Target: SH2 domain-containing protein

Target sequence: VYLNLYPETMSSKNRISDHFIDADIYRKPWYAGGCDRKTADDALFRLNKDGAFMVRKSSGHDAQQPYTLVVFYNGRVYNIPIRYIPSTQQYALGREKKGEEHFSSISKIIENHQRNPLVLIDSQSNAKEATKLCYPVKP

Starting binder: DDMEKDFNYEFAYIPTPFQRALVLSYWELRREVEETGDEELQRMLEELNRIIDDYIKEDLKSYYDADQ

Predicted complex (target, then binder):
Amino acid sequence: VYLNLYPETMSSKNRISDHFIDADIYRKPWYAGGCDRKTADDALFRLNKDGAFMVRKSSGHDAQQPYTLVVFYNGRVYNIPIRYIPSTQQYALGREKKGEEHFSSISKIIENHQRNPLVLIDSQSNAKEATKLCYPVKP
Amino acid sequence: DDMEKDFNYEFAYIPTPFQRALVLSYWELRREVEETGDEELQRMLEELNRIIDDYIKEDLKSYYDADQ
């Protein structure tokens, strides 16, 4: 286990147990910080651009789901958990399941899905749709 | 600070690497069926779709069961 050597991360508003390990995301054009769900959803609806996305802090109290990936596609906004796995210090996108992919950083999740589409289910047609993460948004 | 549920899991299915390969194959096969009209390929497309849907349904069911 590696202690956080940057005590000013997250403006010292939380103890070390609440800090994420990937310090690079603060400078990313897609990181919206503490933006709440409604603000993020509204920004993406207003832009109305398939593949628009951002990452925000999750509003829940689950330290193992610290962030949310927010994606717009075909008139819908998807809010997908980014989970933290303390035993391996890795991240995973979506709900836990056997065979899921693990990443060493949140940035690697984003970079992966800029190349490899997210699979999206259209609830009306049951069609399998997909979008890459194309347009970073910061509301 | 008391927020409602923060996610809409059932609409953003995240495939494993294996499932992603199946979905990518499905899209390629669909494109070929649309271009050729080949009935055998159409049958293969329908079967592949059923396999993927069953896989997704099991994952979505697991979400509901785990989210008590």
């Amino acid at each position: 286990v590696y202690l956080n050597l940057y005590p000013e991360t997250m403006s010292s508003k939380n103890r070390i147990s609440d800090h994420f390990i990937d310090a690079d995301i603060y400078r990313k054009p897609w990181y919206a910080g503490g933006c709440d769900r409604k603000t993020a959803d509204d920004a993406l609806f207003r832009l109305n651009k398939d593949g628009a996305f951002m990452v925000r802090k999750s509003s829940g109290h689950d330290a193992q789901q610290p962030y949310t990936l927010v994606v717009f596609y075909n008139g819908r906004v998807y809010n997908i958990p980014i989970r933290y796995i303390p035993s391996t210090q890795q991240y995973a996108l979506g709900r836990e399941k056997k065979g899921e992919e693990h990443f060493s950083s949140i940035s690697k999740i984003i970079e992966n899905h800029q190349r490899n589409p997210l699979v999206l289910i259209d609830s009306q047609s049951n069609a399998k749709e997909a979008t890459k993460l194309c347009y970073p948004v910061k509301p | 600070d008391d927020m409602e549920k923060d996610f809409n899991y059932e609409f953003a299915y995240i495939p494993t690497p294996f499932q992603r390969a199946l979905v990518l194959s499905y899209w390629e096969l669909r494109r070929e069926v649309e271009e050729t009209g080949d009935e055998e390929l159409q049958r293969m497309l329908e079967e592949l779709n059923r396999i993927i849907d069953d896989y997704i349904k099991e994952d979505l069911k697991s979400y509901y069961d785990a989210d008590q």

All structures and binding effects described here are computed predictions, and none has been measured.

## Variant 1: Pro15Lys

The way I see it, Pro15Lys is a predicted loss for binding. In the starting design, this binder loop proline rests against target Val119, whereas the lysine variant cannot be placed reliably on the target. A flexible, charged side chain may be a poor substitute for a rigid, nonpolar ring here. The start remains the running best.

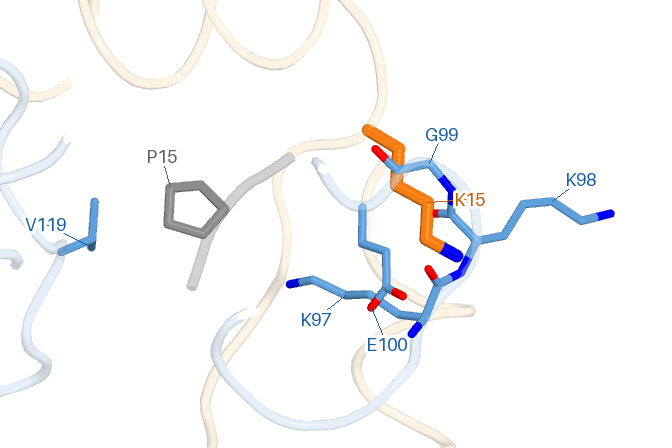
Pro15Lys laid onto the earlier pose, with the old side chain gray, the new one orange, and target Lys97, Lys98, Gly99, Glu100 and Val119 blue. The close-ups each come from a single predicted structure, whose polar contacts are dashed; the text counts only contacts that most of the models share.

## Variant 2: Asp1His

Predicted affinity after Asp1His stands about level with that of the running best. Neither residue holds a lasting contact with the target from the binder's N-terminus. Elsewhere, binder Arg20 loses its salt bridge to target Glu101 at no evident cost. The mutation is not kept.

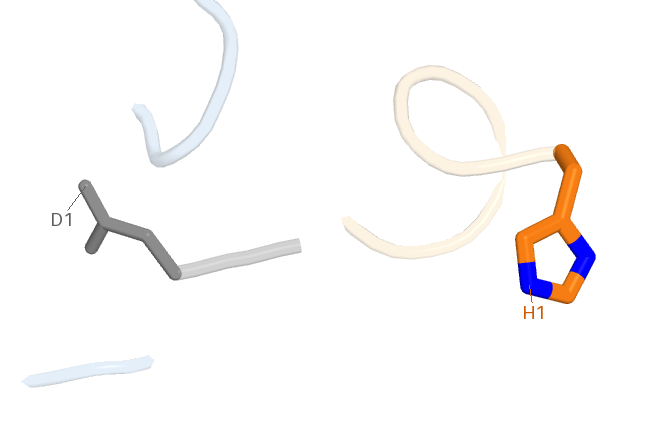
Asp1His, with the old binder laid onto the new pose and no target residue near enough to draw.

## Variant 3: Ile14Val

For this binder, Ile14Val is predicted to hinder binding. The loop isoleucine nestles against target Ile80 and Leu93, and its backbone hydrogen-bonds to target Lys97. Valine is one carbon smaller and may underfill this hydrophobic patch, though the variant's placement is too uncertain to confirm that. Isoleucine stays.

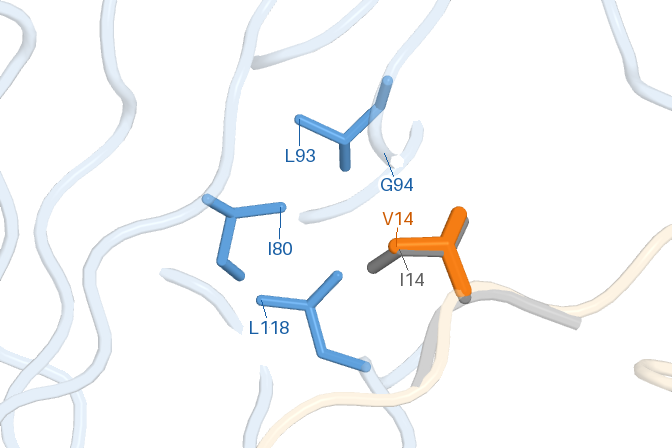
Ile14Val with target Ile80, Leu93, Gly94 and Leu118.

## Variant 4: Tyr63Arg

As I read the prediction, Tyr63Arg is a non-event for binding. In the binder's second helix, tyrosine lies against target Arg95 and shares a backbone hydrogen bond with it, while arginine only grazes it. Binder Asp67 also loses its salt bridge to that residue, but binder Asp53 gains a hydrogen bond to target Asn126, which may compensate. The mutation is dropped.

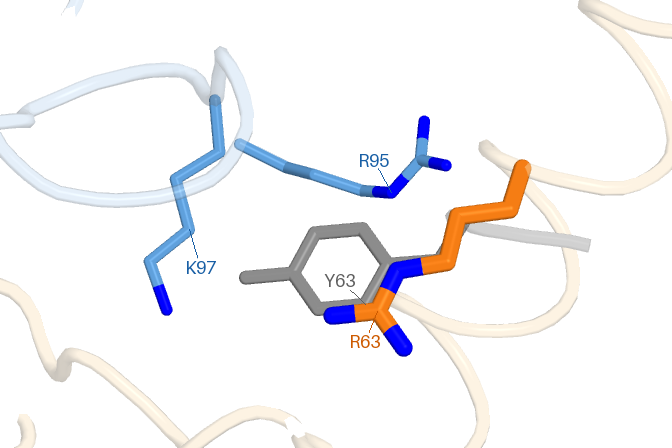
Tyr63Arg with target Arg95 and Lys97.

## Variant 5: Tyr13Asp

Computed affinity after Tyr13Asp is roughly level with that of the running best. On the binder's strand, tyrosine pairs backbone to backbone with target Val119 and leans on target Ile121. Aspartate moves the pairing to Ile121 and forms a salt bridge with target Lys97.

Binder Ile14, Arg20 and Leu60 pick up contacts with target Gly94, Val119 and Ser123, respectively, while the bridge from binder Asp67 to target Arg95 disappears. The changes seem to cancel, and aspartate is not adopted.

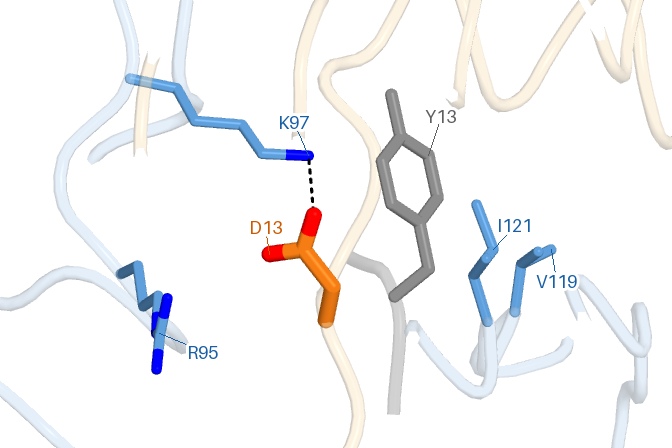
Tyr13Asp with target Arg95, Lys97, Val119 and Ile121.

## Variant 6: Phe11Met

For this binder, Phe11Met is modelled as binding-neutral. The strand phenylalanine sits against target Ser123, whereas methionine merely brushes target Arg95 and Ile121. Binder Asp53 gains a hydrogen bond to target Asn126, and binder Asp67 loses its bridge to target Arg95. The aromatic ring appears dispensable here, but the running best is unchanged.

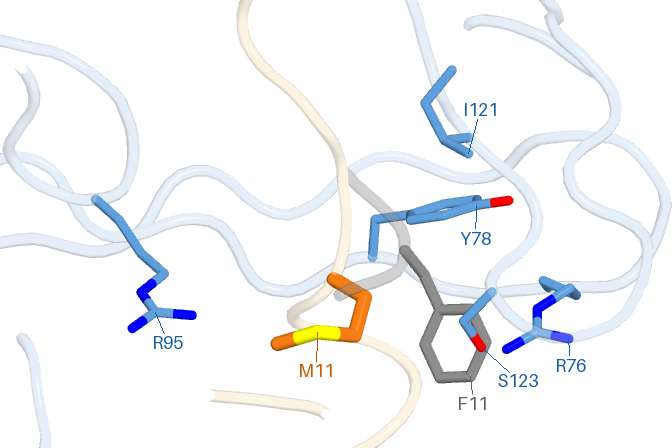
Phe11Met with target Arg76, Tyr78, Arg95, Ile121 and Ser123.

## Variant 7: Lys5Gly

The way I see it, Lys5Gly is a non-event for predicted binding. The lysine, in a binder loop, has no persistent partner on the target. Glycine makes a backbone hydrogen bond to target Arg37, perhaps offset by the cost of ordering a more flexible chain. It is not carried forward.

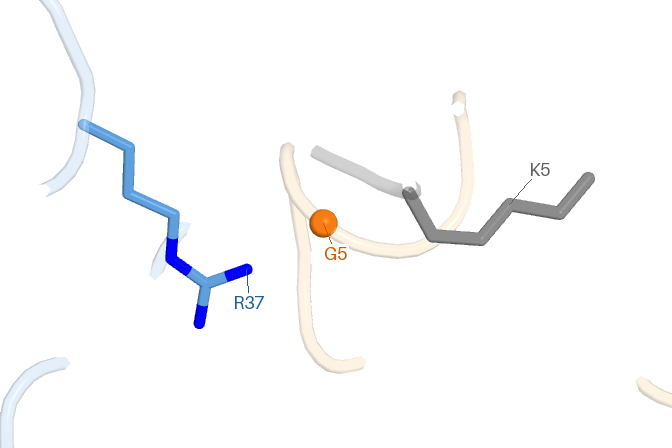
Lys5Gly with target Arg37.

## Variant 8: Tyr13Trp

Predicted affinity after Tyr13Trp stands above that of the running best. The binder's strand keeps its backbone hydrogen bond to target Val119, and the side chain now rests on that valine instead of target Ile121. Binder Phe11 also gains a backbone-to-backbone hydrogen bond with Ile121. I infer that the larger ring seats the two strands for fuller pairing. This variant becomes the running best.

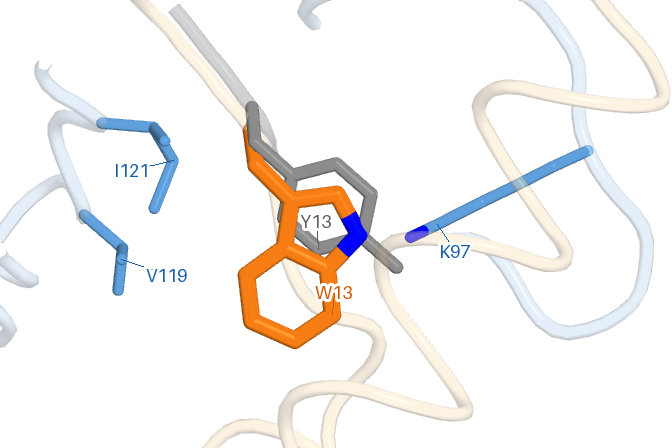
Tyr13Trp with target Lys97, Val119 and Ile121.

## Variant 9: Glu10Pro

For this binder, Glu10Pro is predicted to help binding. In the loop just before the binder's strand, glutamate hydrogen-bonds to target Ser123. Proline trades that bond for close contact with Arg76 and Tyr78 on a target strand. Its ring offers a nonpolar surface suited to an aromatic neighbour, and its restricted backbone may steady the loop. The mutation joins Tyr13Trp in the running best.

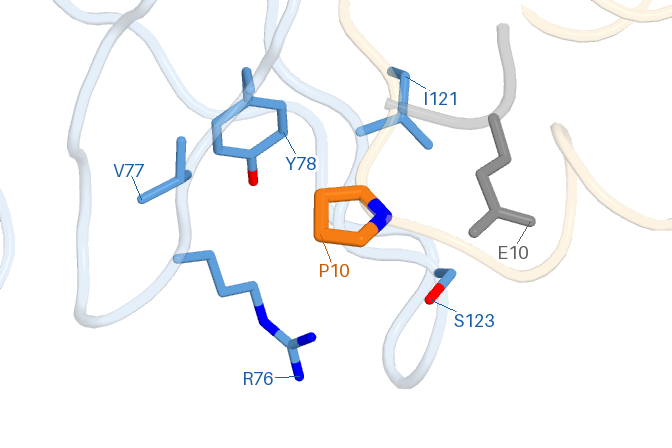
Glu10Pro, with the old binder laid onto the new pose, beside target Arg76, Val77, Tyr78, Ile121 and Ser123.

## Variant 10: Trp13Tyr

I read Trp13Tyr as a loss for computed binding. The restored tyrosine keeps both the backbone pairing and the side-chain contact with target Val119, and also reaches target Ile121. Binder Asp67 loses its bridge to target Arg95, but that happens in neutral variants too, so the contacts do not clearly explain the result. Tryptophan stays.

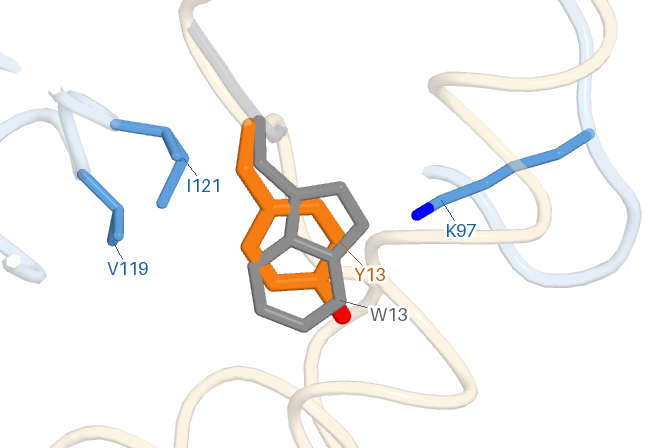
Trp13Tyr with target Lys97, Val119 and Ile121.

## Variant 11: Pro15Trp

Modelled affinity after Pro15Trp stands far below that of the running best. Tryptophan keeps the loop's contact with target Val119 and adds target Pro117. Binder Tyr9 gains a backbone hydrogen bond to target Ser123, and binder Ile56 meets target Lys128.

However, Val23 and Trp27 in the binder's first helix both come away from target Val119, and Trp27 loses its hydrogen bond to the backbone of target Lys128. The bulky ring probably crowds that helix out of position. Proline is retained.

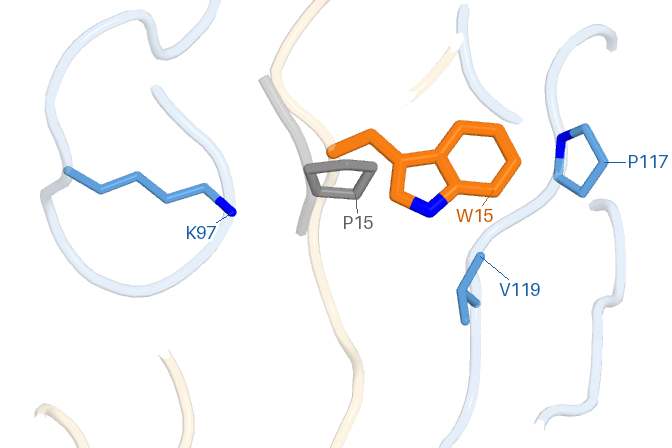
Pro15Trp with target Lys97, Pro117 and Val119.

## Variant 12: Gln19Asp

For this binder, Gln19Asp is expected to hinder binding severely. Glutamine in the first helix hydrogen-bonds to target Lys97, while aspartate finds no stable partner. Binder Ile14 also loses touch with target Ile80, and binder Asp67 loses its bridge to target Arg95. A negative charge might seem to suit a nearby lysine, but the shorter side chain probably cannot reach it. Glutamine stays.

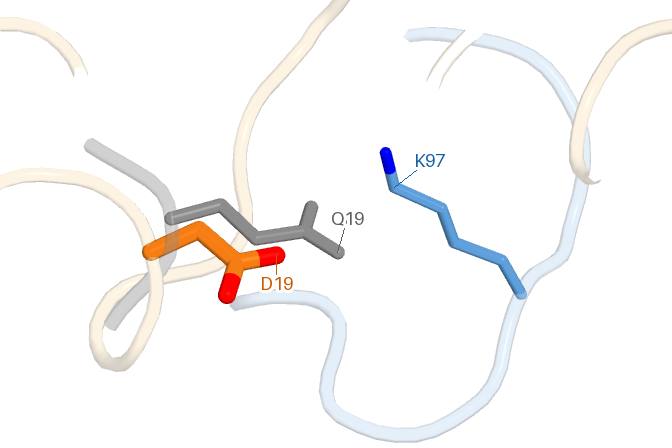
Gln19Asp with target Lys97.

## Variant 13: Arg30Tyr

To my eye, Arg30Tyr is a predicted loss for binding. From the binder's first helix, arginine hydrogen-bonds to the backbone of target Lys128, whereas tyrosine does not engage the target consistently. Binder Trp27 also loses its own bond to that backbone and its contact with target Val119. The long, flexible hydrogen-bond donor seems to tether this part of the helix, and it is retained.

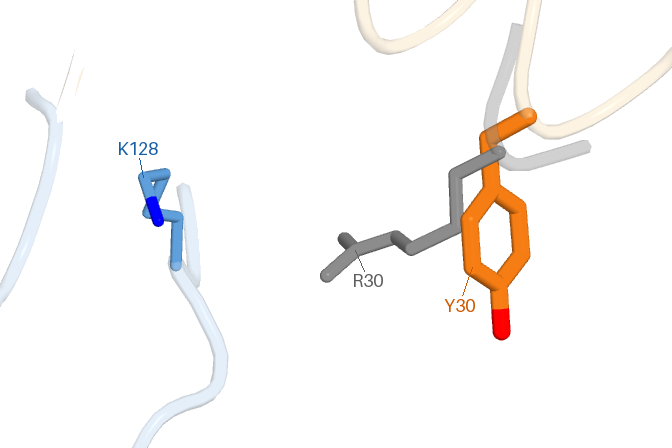
Arg30Tyr with target Lys128.

## Variant 14: Lys5Asn

Predicted affinity after Lys5Asn stands above that of the running best. Neither loop residue keeps a contact with the target, so contacts do not explain the gain. Removing the positive charge is unlikely to be the whole reason, since glycine does that too and is neutral in the starting design. The mutation joins Glu10Pro and Tyr13Trp in the running best.

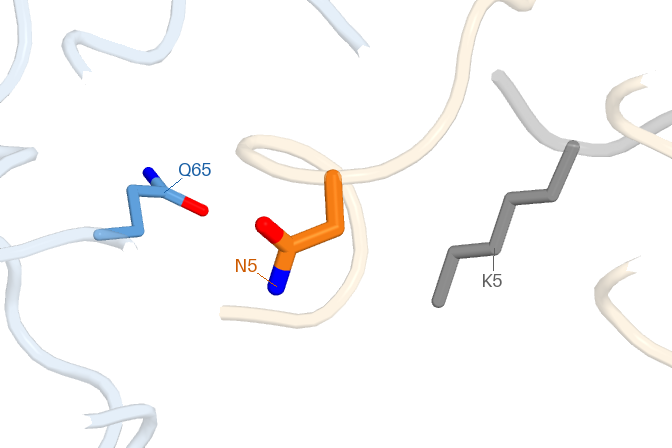
Lys5Asn, with the old binder laid onto the new pose, beside target Gln65.

## Variant 15: Asp67Tyr

For this binder, Asp67Tyr strongly hinders modelled binding. Aspartate, near the end of the second helix, forms a salt bridge with target Arg95, and tyrosine puts no lasting contact in its place. Lost charge pairing may contribute, but earlier variants shed this bridge without a net penalty, so the size of the drop is not fully explained. Aspartate stays.

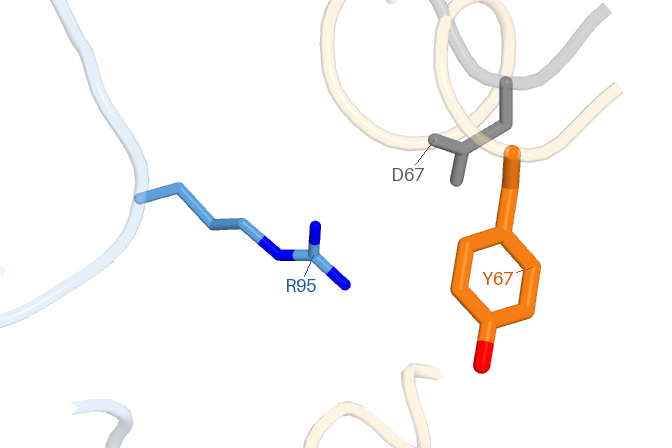
Asp67Tyr with target Arg95.

## Variant 16: Trp13Tyr

The way I see it, Trp13Tyr, now in a binder carrying Asn5, is a large predicted loss for binding. Tyrosine again preserves the backbone bond and side-chain contact with target Val119 and adds target Ile121, while binder Tyr9 slips off target Ser123. These modest changes hardly account for so large a drop, though they fit the idea that tryptophan seats the strand better. The reversion is not kept.

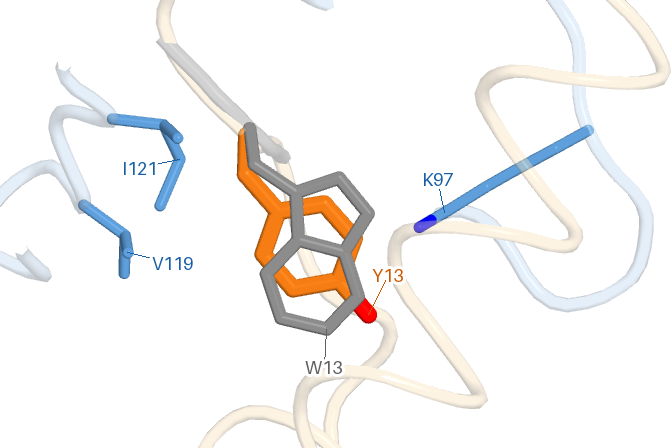
Trp13Tyr with target Lys97, Val119 and Ile121.

## The overall best

The best design carries Lys5Asn, Glu10Pro and Tyr13Trp. It is predicted to bind far better than the start, and its interface is modelled with confidence.

Final binder: DDMENDFNYPFAWIPTPFQRALVLSYWELRREVEETGDEELQRMLEELNRIIDDYIKEDLKSYYDADQ

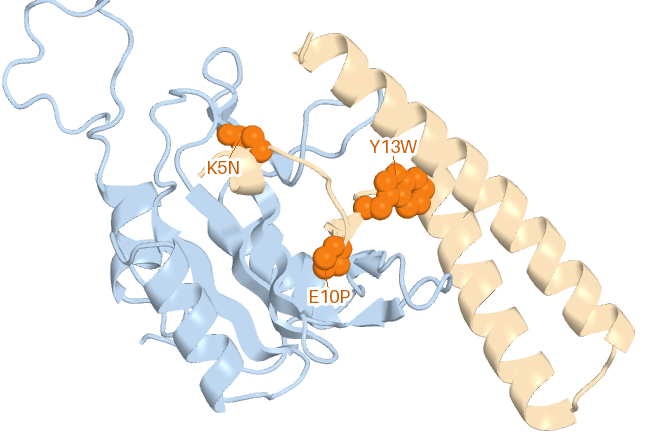
The whole final complex, with the target pale blue, the binder pale orange and the side chains that differ from the start as orange spheres.

## What this target wants

The predictions favor a short binder strand whose backbone at positions 11 and 13 pairs with target Ile121 and Val119. Tryptophan is the best residue tried at 13, while position 11 tolerates methionine. Around the strand, they favor well-fitted nonpolar side chains: Pro10 against target Arg76 and Tyr78, Ile14 against target Ile80 and Leu93, and a compact Pro15 sharing target Val119 with binder Val23 and Trp27.

The helices meet the target's basic loop residues with polar groups. The predictions favor binder Gln19 for reaching target Lys97, Arg30 for bonding to the backbone of target Lys128, and acidic Asp67 opposite target Arg95. Binder Asp53 and Asp59 form salt bridges with target Lys128 and Lys97, respectively, though no mutation tests them. Asparagine is favored at binder position 5 for reasons that remain unclear.

The binder changes to avoid, on these predictions, are lysine or a bulky ring at 15, shortening to valine at 14 or aspartate at 19, tyrosine at 30 or 67, and a return to tyrosine at 13. An added contact does not by itself improve predicted binding, so each mutation is best judged together with what happens across the rest of the interface.